# A nanobody meets acylphosphatase

The target, an acylphosphatase from the Patescibacteria group: MKHLDILLSGRVQGVGLRYQAKETADKLGLYGCARNLNDGGVFIEAEGNKSSLNQFLEWLKSSPGISEIKESEISESKIKGYREFQIY

The starting binder, a nanobody of 120 residues: QVQLQESGGGLVQPGGSLRLSCAASGSDFDYYDMGWYRQAPGKQREQVATISALDKTKYADSVKGRFTISRDNAKNTVYLQMNSLKPEDTAVYYCNARGGPRSPGGGDSWGQGTQVTVSS

Structure prediction before any mutation:
């Protein structure tokens, strides 16, 4: 069980990315959240097993939908105990 | 923490090619940003190329078009393909692994380095 903080920059707001992140996380059994940031970025917290988290990262690499992820920052942090994946 | 070991350095003529490898041990390799740095005698260590956990690459201007960084997460390995080598590329090359800037205990891990010598 791991927790990833994922900060994304680029063409990431207004392109359906947060909804697709929830859809993908739900399919993978991941919990957490996705939210827009005031600077135009997207912040994602994802909790789950390593295999599911790696598949989620592979999905991000695929340039989901019409998004264009130019930069990313990924940090591992402590489990927060999310029970679902929500969009804010 | 991740442990890093470089290989593939050596002596090569100008215009030649080398491929550096950096093997990483640790379960967190997939989440790390990886990079190659180099240090020539009497100079400061400089960034050569980086590749993020999402495969986004950056290169120093002096190596653009000649060097290619890549990663293979299945093998926990990062590579530097160096083409069209010049004498000014002579240096010790170091592999680096870094967690994201928001990591609360994140620090850099460095390999011991591999020597690349380009001489006519």
């Amino acid at each position: 069980m791991k927790h990833l903080d994922i900060l994304l920059s680029g063409r990431v707001q207004g392109v359906g990315l947060r909804y697709q992140a929830k859809e993908t996380a739900d399919k993978l059994g991941l919990y957490g959240c996705a939210r827009n940031l005031n600077d135009g970025g997207v912040f994602i917290e994802a909790e789950g097993n390593k295999s599911s988290l790696n598949q989620f990262l592979e999905w991000l690499k695929s340039s989901p939908g019409i998004s264009e992820i130019k930069e990313s920052e990924i940090s591992e942090s402590k489990i927060k105990g999310y029970r679902e994946f929500q969009i804010y | 923490q991740v442990q890093l070991q470089e290989s593939g350095g050596g002596l090569v003529q100008p215009g030649g090619s080398l491929r550096l490898s950096c093997a990483a041990s640790g379960s967190d390799f997939d989440y790390y940003d990886m990079g190659w740095y180099r240090q020539a005698p009497g100079k400061q260590r400089e960034q050569v190329a980086t590749i993020s956990a999402l495969d986004k690459t950056k290169y120093a201007d002096s190596v653009k078009g000649r060097f290619t960084i890549s990663r293979d997460n299945a093998k926990n390995t990062v590579y530097l393909q160096m083409n069209s080598l010049k004498p000014e590329d002579t240096a010790v090359y170091y592999c680096n692994a870094r967690g994201g800037p928001r990591s609360p205990g994140g620090g850099d891990s460095w390999g011991q380095g591999t020597q690349v010598t380009v001489s006519s």

The site spans a helical face of the target, from K50 to K61, and neighbouring strands that carry K2, L4 and K70 through E76. Hydrophobic side chains, including the target's L57, L60 and I74, lie among charged ones. Residues are numbered sequentially along each chain, not by an antibody scheme. All structures and binding outcomes here are predicted, and none is measured.

## CDR2 and the region around target K61

The first step combines D55Q in CDR2 with R102T in CDR3. The binder's D55 forms a salt bridge with target K61, while its R102 has no lasting contact. With this pair, the binder ends up binding worse in the prediction. No reliable pose emerges. Loss of the salt bridge is a plausible cause, but the two effects cannot be separated.

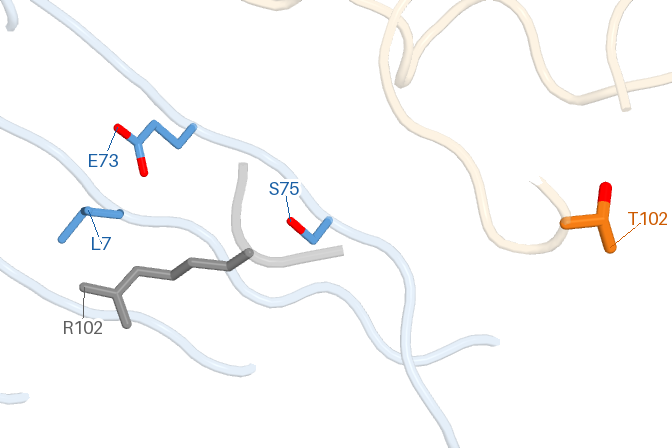
R102T laid onto the earlier design's pose near target L7, E73 and S75, with the old side chain gray, the new one orange and target residues blue. These views use one predicted model apiece and draw its polar contacts as dashes; the text goes by what most predictions agree on, which may be fewer bonds.

The next step, D55F, puts an aromatic ring in place of the same charged partner of target K61. The binder bearing it is predicted to stick less well than the best design so far, still the starting one. Its placement is again uncertain, suggesting that a ring cannot stand in for the negative charge.

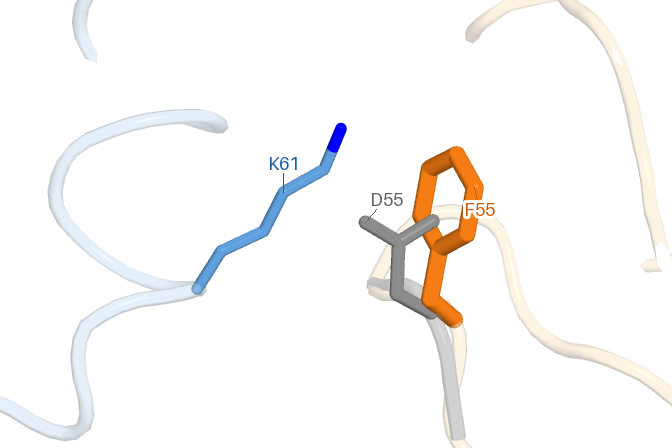
D55F beside target K61.

D55E lengthens the acid that pairs with target K61 by one methylene. The computed hold on the target is about unchanged, and the substitution is not kept. E55 preserves the salt bridge, and binder D33 comes to rest against target E73. Charge seems to matter more here than reach.

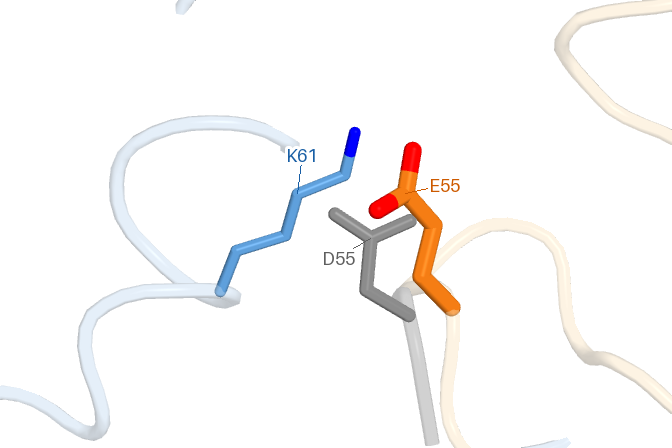
D55E beside target K61.

K56R replaces a lysine that lies against target I69 and hydrogen-bonds to its backbone. Relative to the starting design, this makes a better predicted binder, which becomes the best design so far. R56 retains those contacts and adds hydrogen bonds to target S63 and the backbone of target K61, probably because its guanidinium group can donate in several directions. Elsewhere, binder R102 engages target D5 and S75, while the binder loses the Y31 bond to target N54 and the L54 contact with target I74.

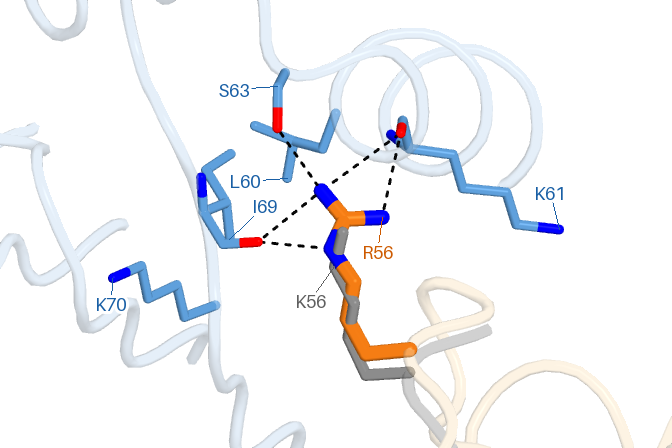
K56R among target L60, K61, S63, I69 and K70.

## CDR1 and the surface around target I74

Y31S and S52T come together. The binder's Y31 rests on target K2, L4 and L57, and its S52 only grazes target S72. The call for this pair is that predicted binding falls sharply. The model finds no dependable pose. Serine probably cannot cover the surface that the ring covered, although T52 may share the blame.

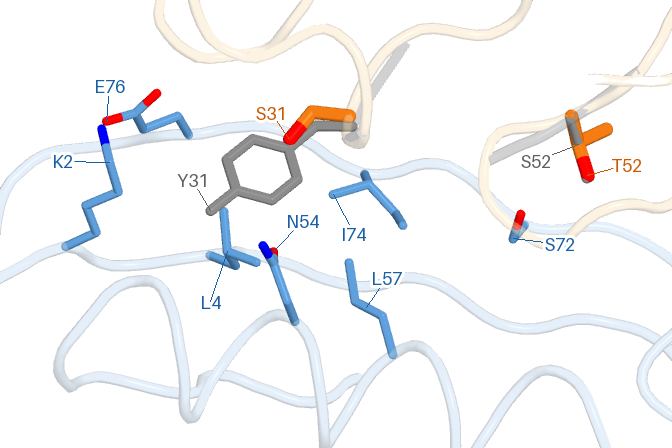
Y31S and S52T laid onto the earlier design's pose, with target K2, L4, N54, L57, S72, I74 and E76.

D33F replaces a CDR1 aspartate that only brushes target S72. As for this substitution, the binder is predicted to end up binding far worse. It has no well-defined placement. So faint a starting contact does not explain the loss, though the ring may be too bulky for the space.

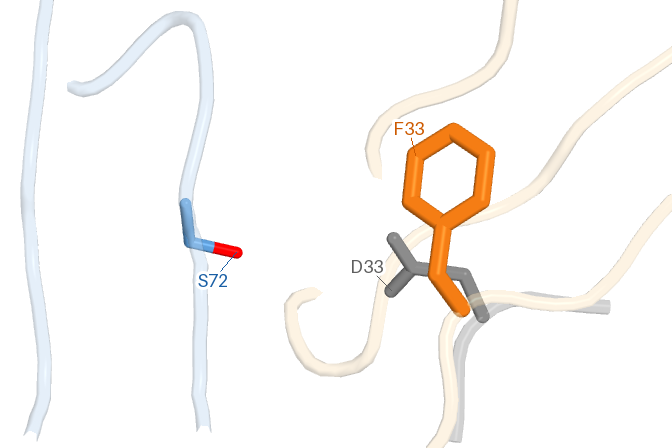
D33F near target S72.

A53V enlarges a CDR2 alanine that now makes only glancing contact with target K61 and I74. The binder bearing it is predicted to stick better than the best design so far, and takes its place. V53 sits against target I74, where its extra methyl groups likely fill a hydrophobic gap. Binder D30 also gains a salt bridge with target K50, and binder Y31 recovers its bond to target N54.

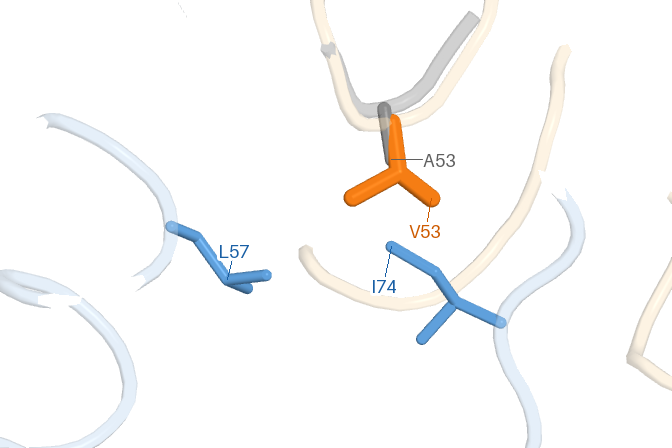
A53V beside target L57 and I74.

The next step pairs Y31W with P101S. The binder's Y31 touches target K2, L4 and L57 and hydrogen-bonds to target N54, while its P101, in CDR3, leans on target E73. With these substitutions, the modelled hold tightens greatly, and both are carried forward.

W31 keeps the contacts with target K2, L4 and N54 and trades L57 for K50, L53 and E76. S101 hydrogen-bonds to target E73 through both side chain and backbone, although the salt bridge from binder D30 is lost. The broader indole can cover more nonpolar surface, and serine supplies a hydroxyl and a backbone NH that proline lacks. Either change, or both, may account for the gain.

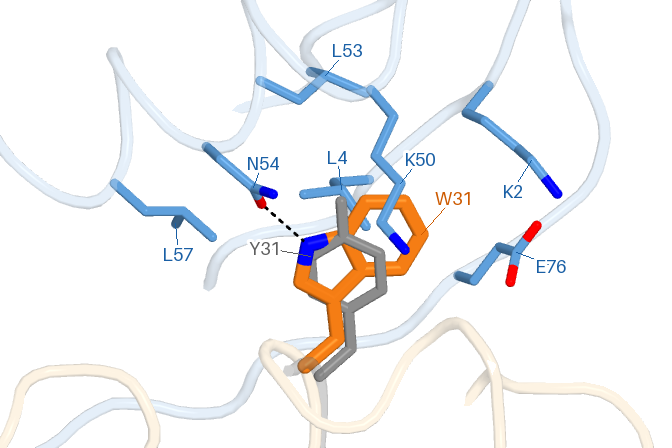
Y31W among target K2, L4, K50, L53, N54, L57 and E76.

V53P exchanges the valine lying against target I74 for proline. Relative to the best design so far, this makes a poorer predicted binder and is set aside. P53 still meets I74, so the contacts offer no explanation. Proline's restricted backbone may suit the loop less well.

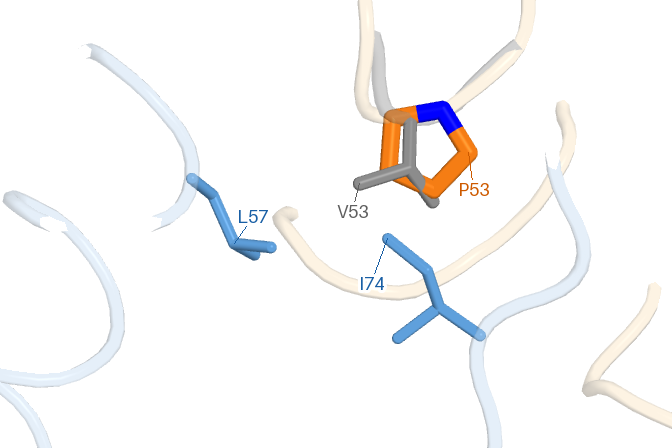
V53P beside target L57 and I74.

W31Y is tried with R56S. The binder's W31 spreads over target K2, L4, K50, L53 and E76 and bonds to N54, while its R56 bonds to target S63 and the backbone of K61 and I69. The call here is that computed binding is far down. Y31 returns to its earlier, narrower footprint, and S56 swaps the arginine's bonds for one to the backbone of target K70. Binder D30 and G100 also lose hydrogen bonds. Both shorter reaches could contribute, and neither is isolated.

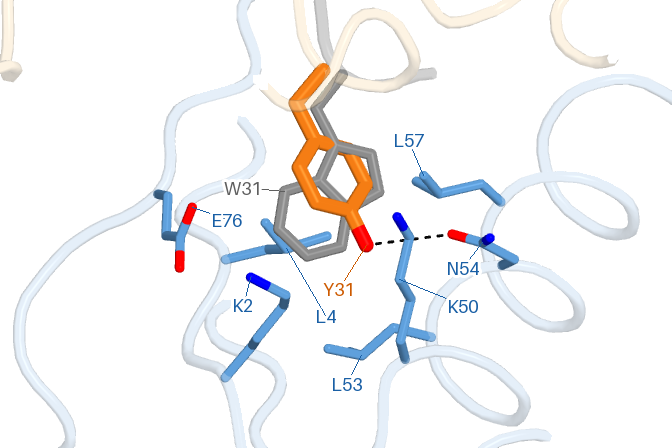
W31Y among target K2, L4, K50, L53, N54, L57 and E76.

## The leucine patch and the adjoining strand

L54F alters the CDR2 leucine nestled among target L57, L60, K61 and S72. With this substitution, the binder ends up binding worse in the prediction. F54 additionally reaches target L8 and I69, but binder R56 loses its bonds to target S63 and the K61 backbone. The ring appears to win its extra contacts by displacing a useful neighbour.

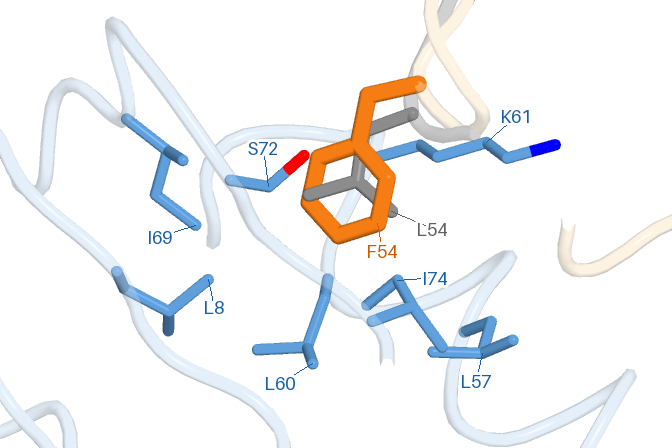
L54F among target L8, L57, L60, K61, I69, S72 and I74.

L54F, at that same patch, is next combined with G100E. The binder's G100 makes a backbone-to-backbone hydrogen bond with target I74. The binder bearing both is predicted to stick far less well than the best design so far. No credible pose remains. Since L54F alone costs less, the glutamate probably adds harm, perhaps by crowding the backbone pairing or bringing negative charge near target E73.

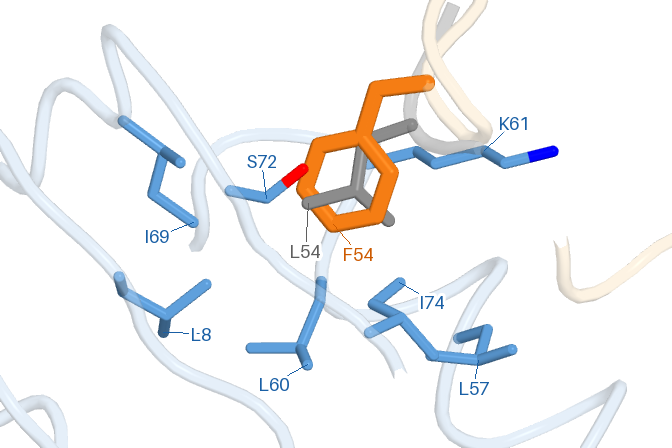
L54F among target L8, L57, L60, K61, I69, S72 and I74.

K58Y replaces the CDR2 lysine that forms a salt bridge with target E71. With it, the predicted hold loosens. Y58 finds no stable partner, and binder S101 loses its bonds to target E73. This acidic stretch of strand seems to favor a positive charge over a neutral ring.

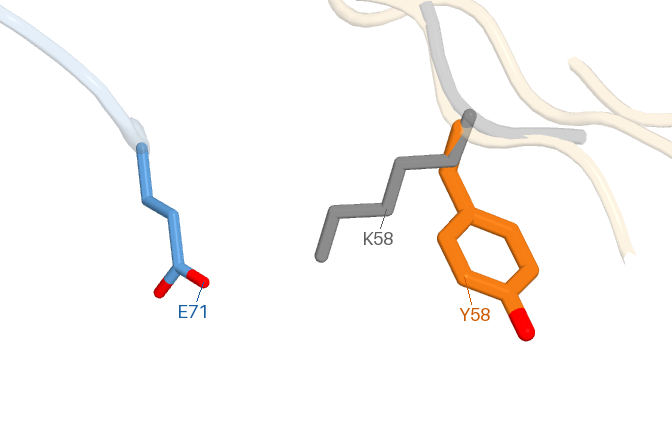
K58Y near target E71.

L54Y and S101G change the binder leucine lying on target L57, L60, K61 and S72 and the serine bonded to target E73. Relative to the best design so far, they make a much poorer predicted binder. The pose becomes unreliable. Tyrosine may crowd the patch as phenylalanine seems to, and glycine removes a bonding hydroxyl, but their shares are unknown.

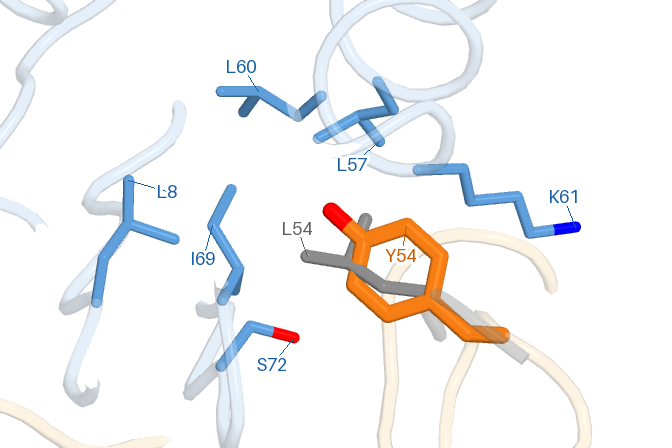
L54Y among target L8, L57, L60, K61, I69 and S72.

V53A trims the valine on target I74 back to the original alanine. The call for this reversal is a steep drop in predicted binding. A53 scarcely reaches target K61 and I74. Binder W31 also loses target L53, and binder S101 loses its bonds to target E73, so valine may help seat all three loops.

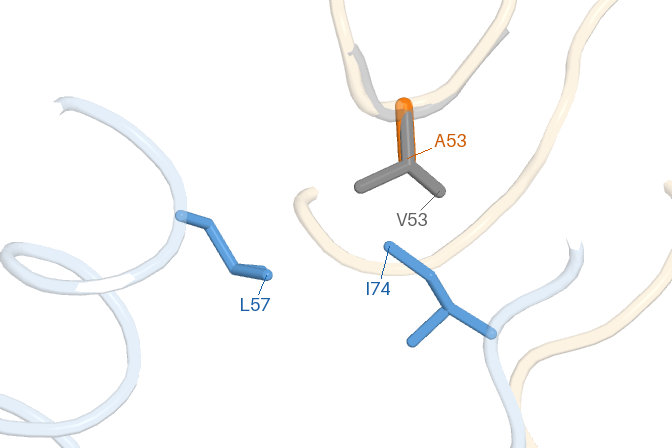
V53A beside target L57 and I74.

R56Y comes with K58L. The binder's R56 bonds to target S63 and the backbone of K61 and I69, and its K58 pairs with target E71. As for these substitutions, the binder ends up with far weaker predicted binding. Y56 keeps the bonds to S63 and I69 but not K61, and L58 has no steady partner. Hydrogen bonds from binder G100 and S101 also lapse. The missing salt bridge fits the K58Y result, although Y56 may contribute too.

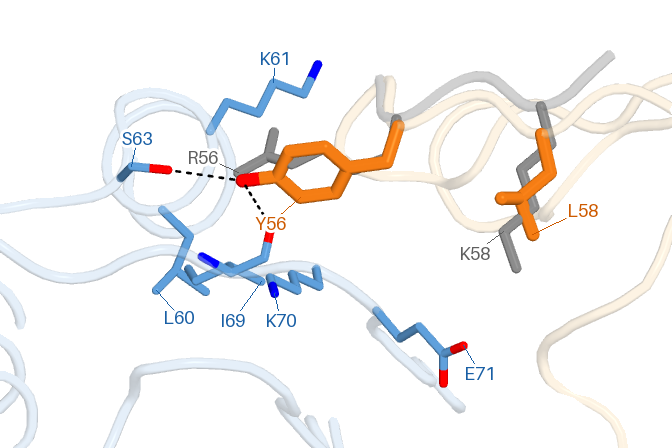
R56Y and K58L with target L60, K61, S63, I69, K70 and E71.

## The whole interface

The best design overall carries Y31W, A53V, K56R and P101S. It has a confidently modelled interface and is predicted to bind far better than the starting nanobody.

Its sequence: QVQLQESGGGLVQPGGSLRLSCAASGSDFDWYDMGWYRQAPGKQREQVATISVLDRTKYADSVKGRFTISRDNAKNTVYLQMNSLKPEDTAVYYCNARGGSRSPGGGDSWGQGTQVTVSS

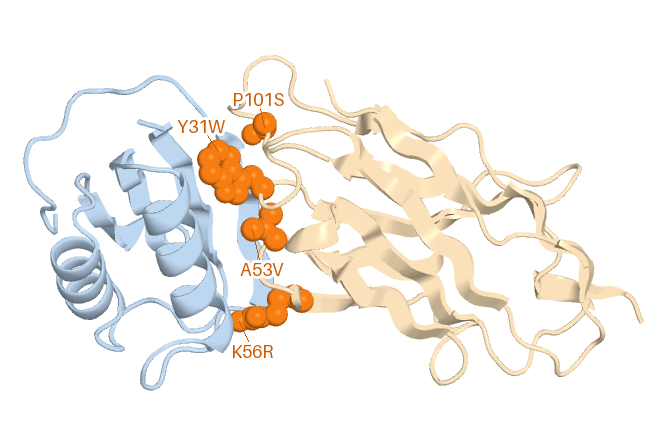
The final complex, with the target pale blue, the binder pale orange and side chains that differ from the start as orange spheres.

The predictions favor a closely fitted hydrophobic center: valine at binder position 53 against target I74, and leucine at 54 against target L57 and L60. Around it they favor an acid at binder position 55 for target K61, arginine at 56 for target S63 and the nearby backbone, and lysine at 58 for target E71. Tryptophan at binder position 31, over target K2, L4 and L53, and serine at 101, bonded to target E73, are favored as a pair. Glycine at 100 pairs with the target's I74 backbone and appears best left alone.

The predictions disfavor aromatic rings at binder positions 33 and 54, alanine or proline at 53, and loss of the charge at 55 or 58. On this target, added bulk seems to help only where it leaves the neighbouring hydrogen bonds and charge pairs largely intact.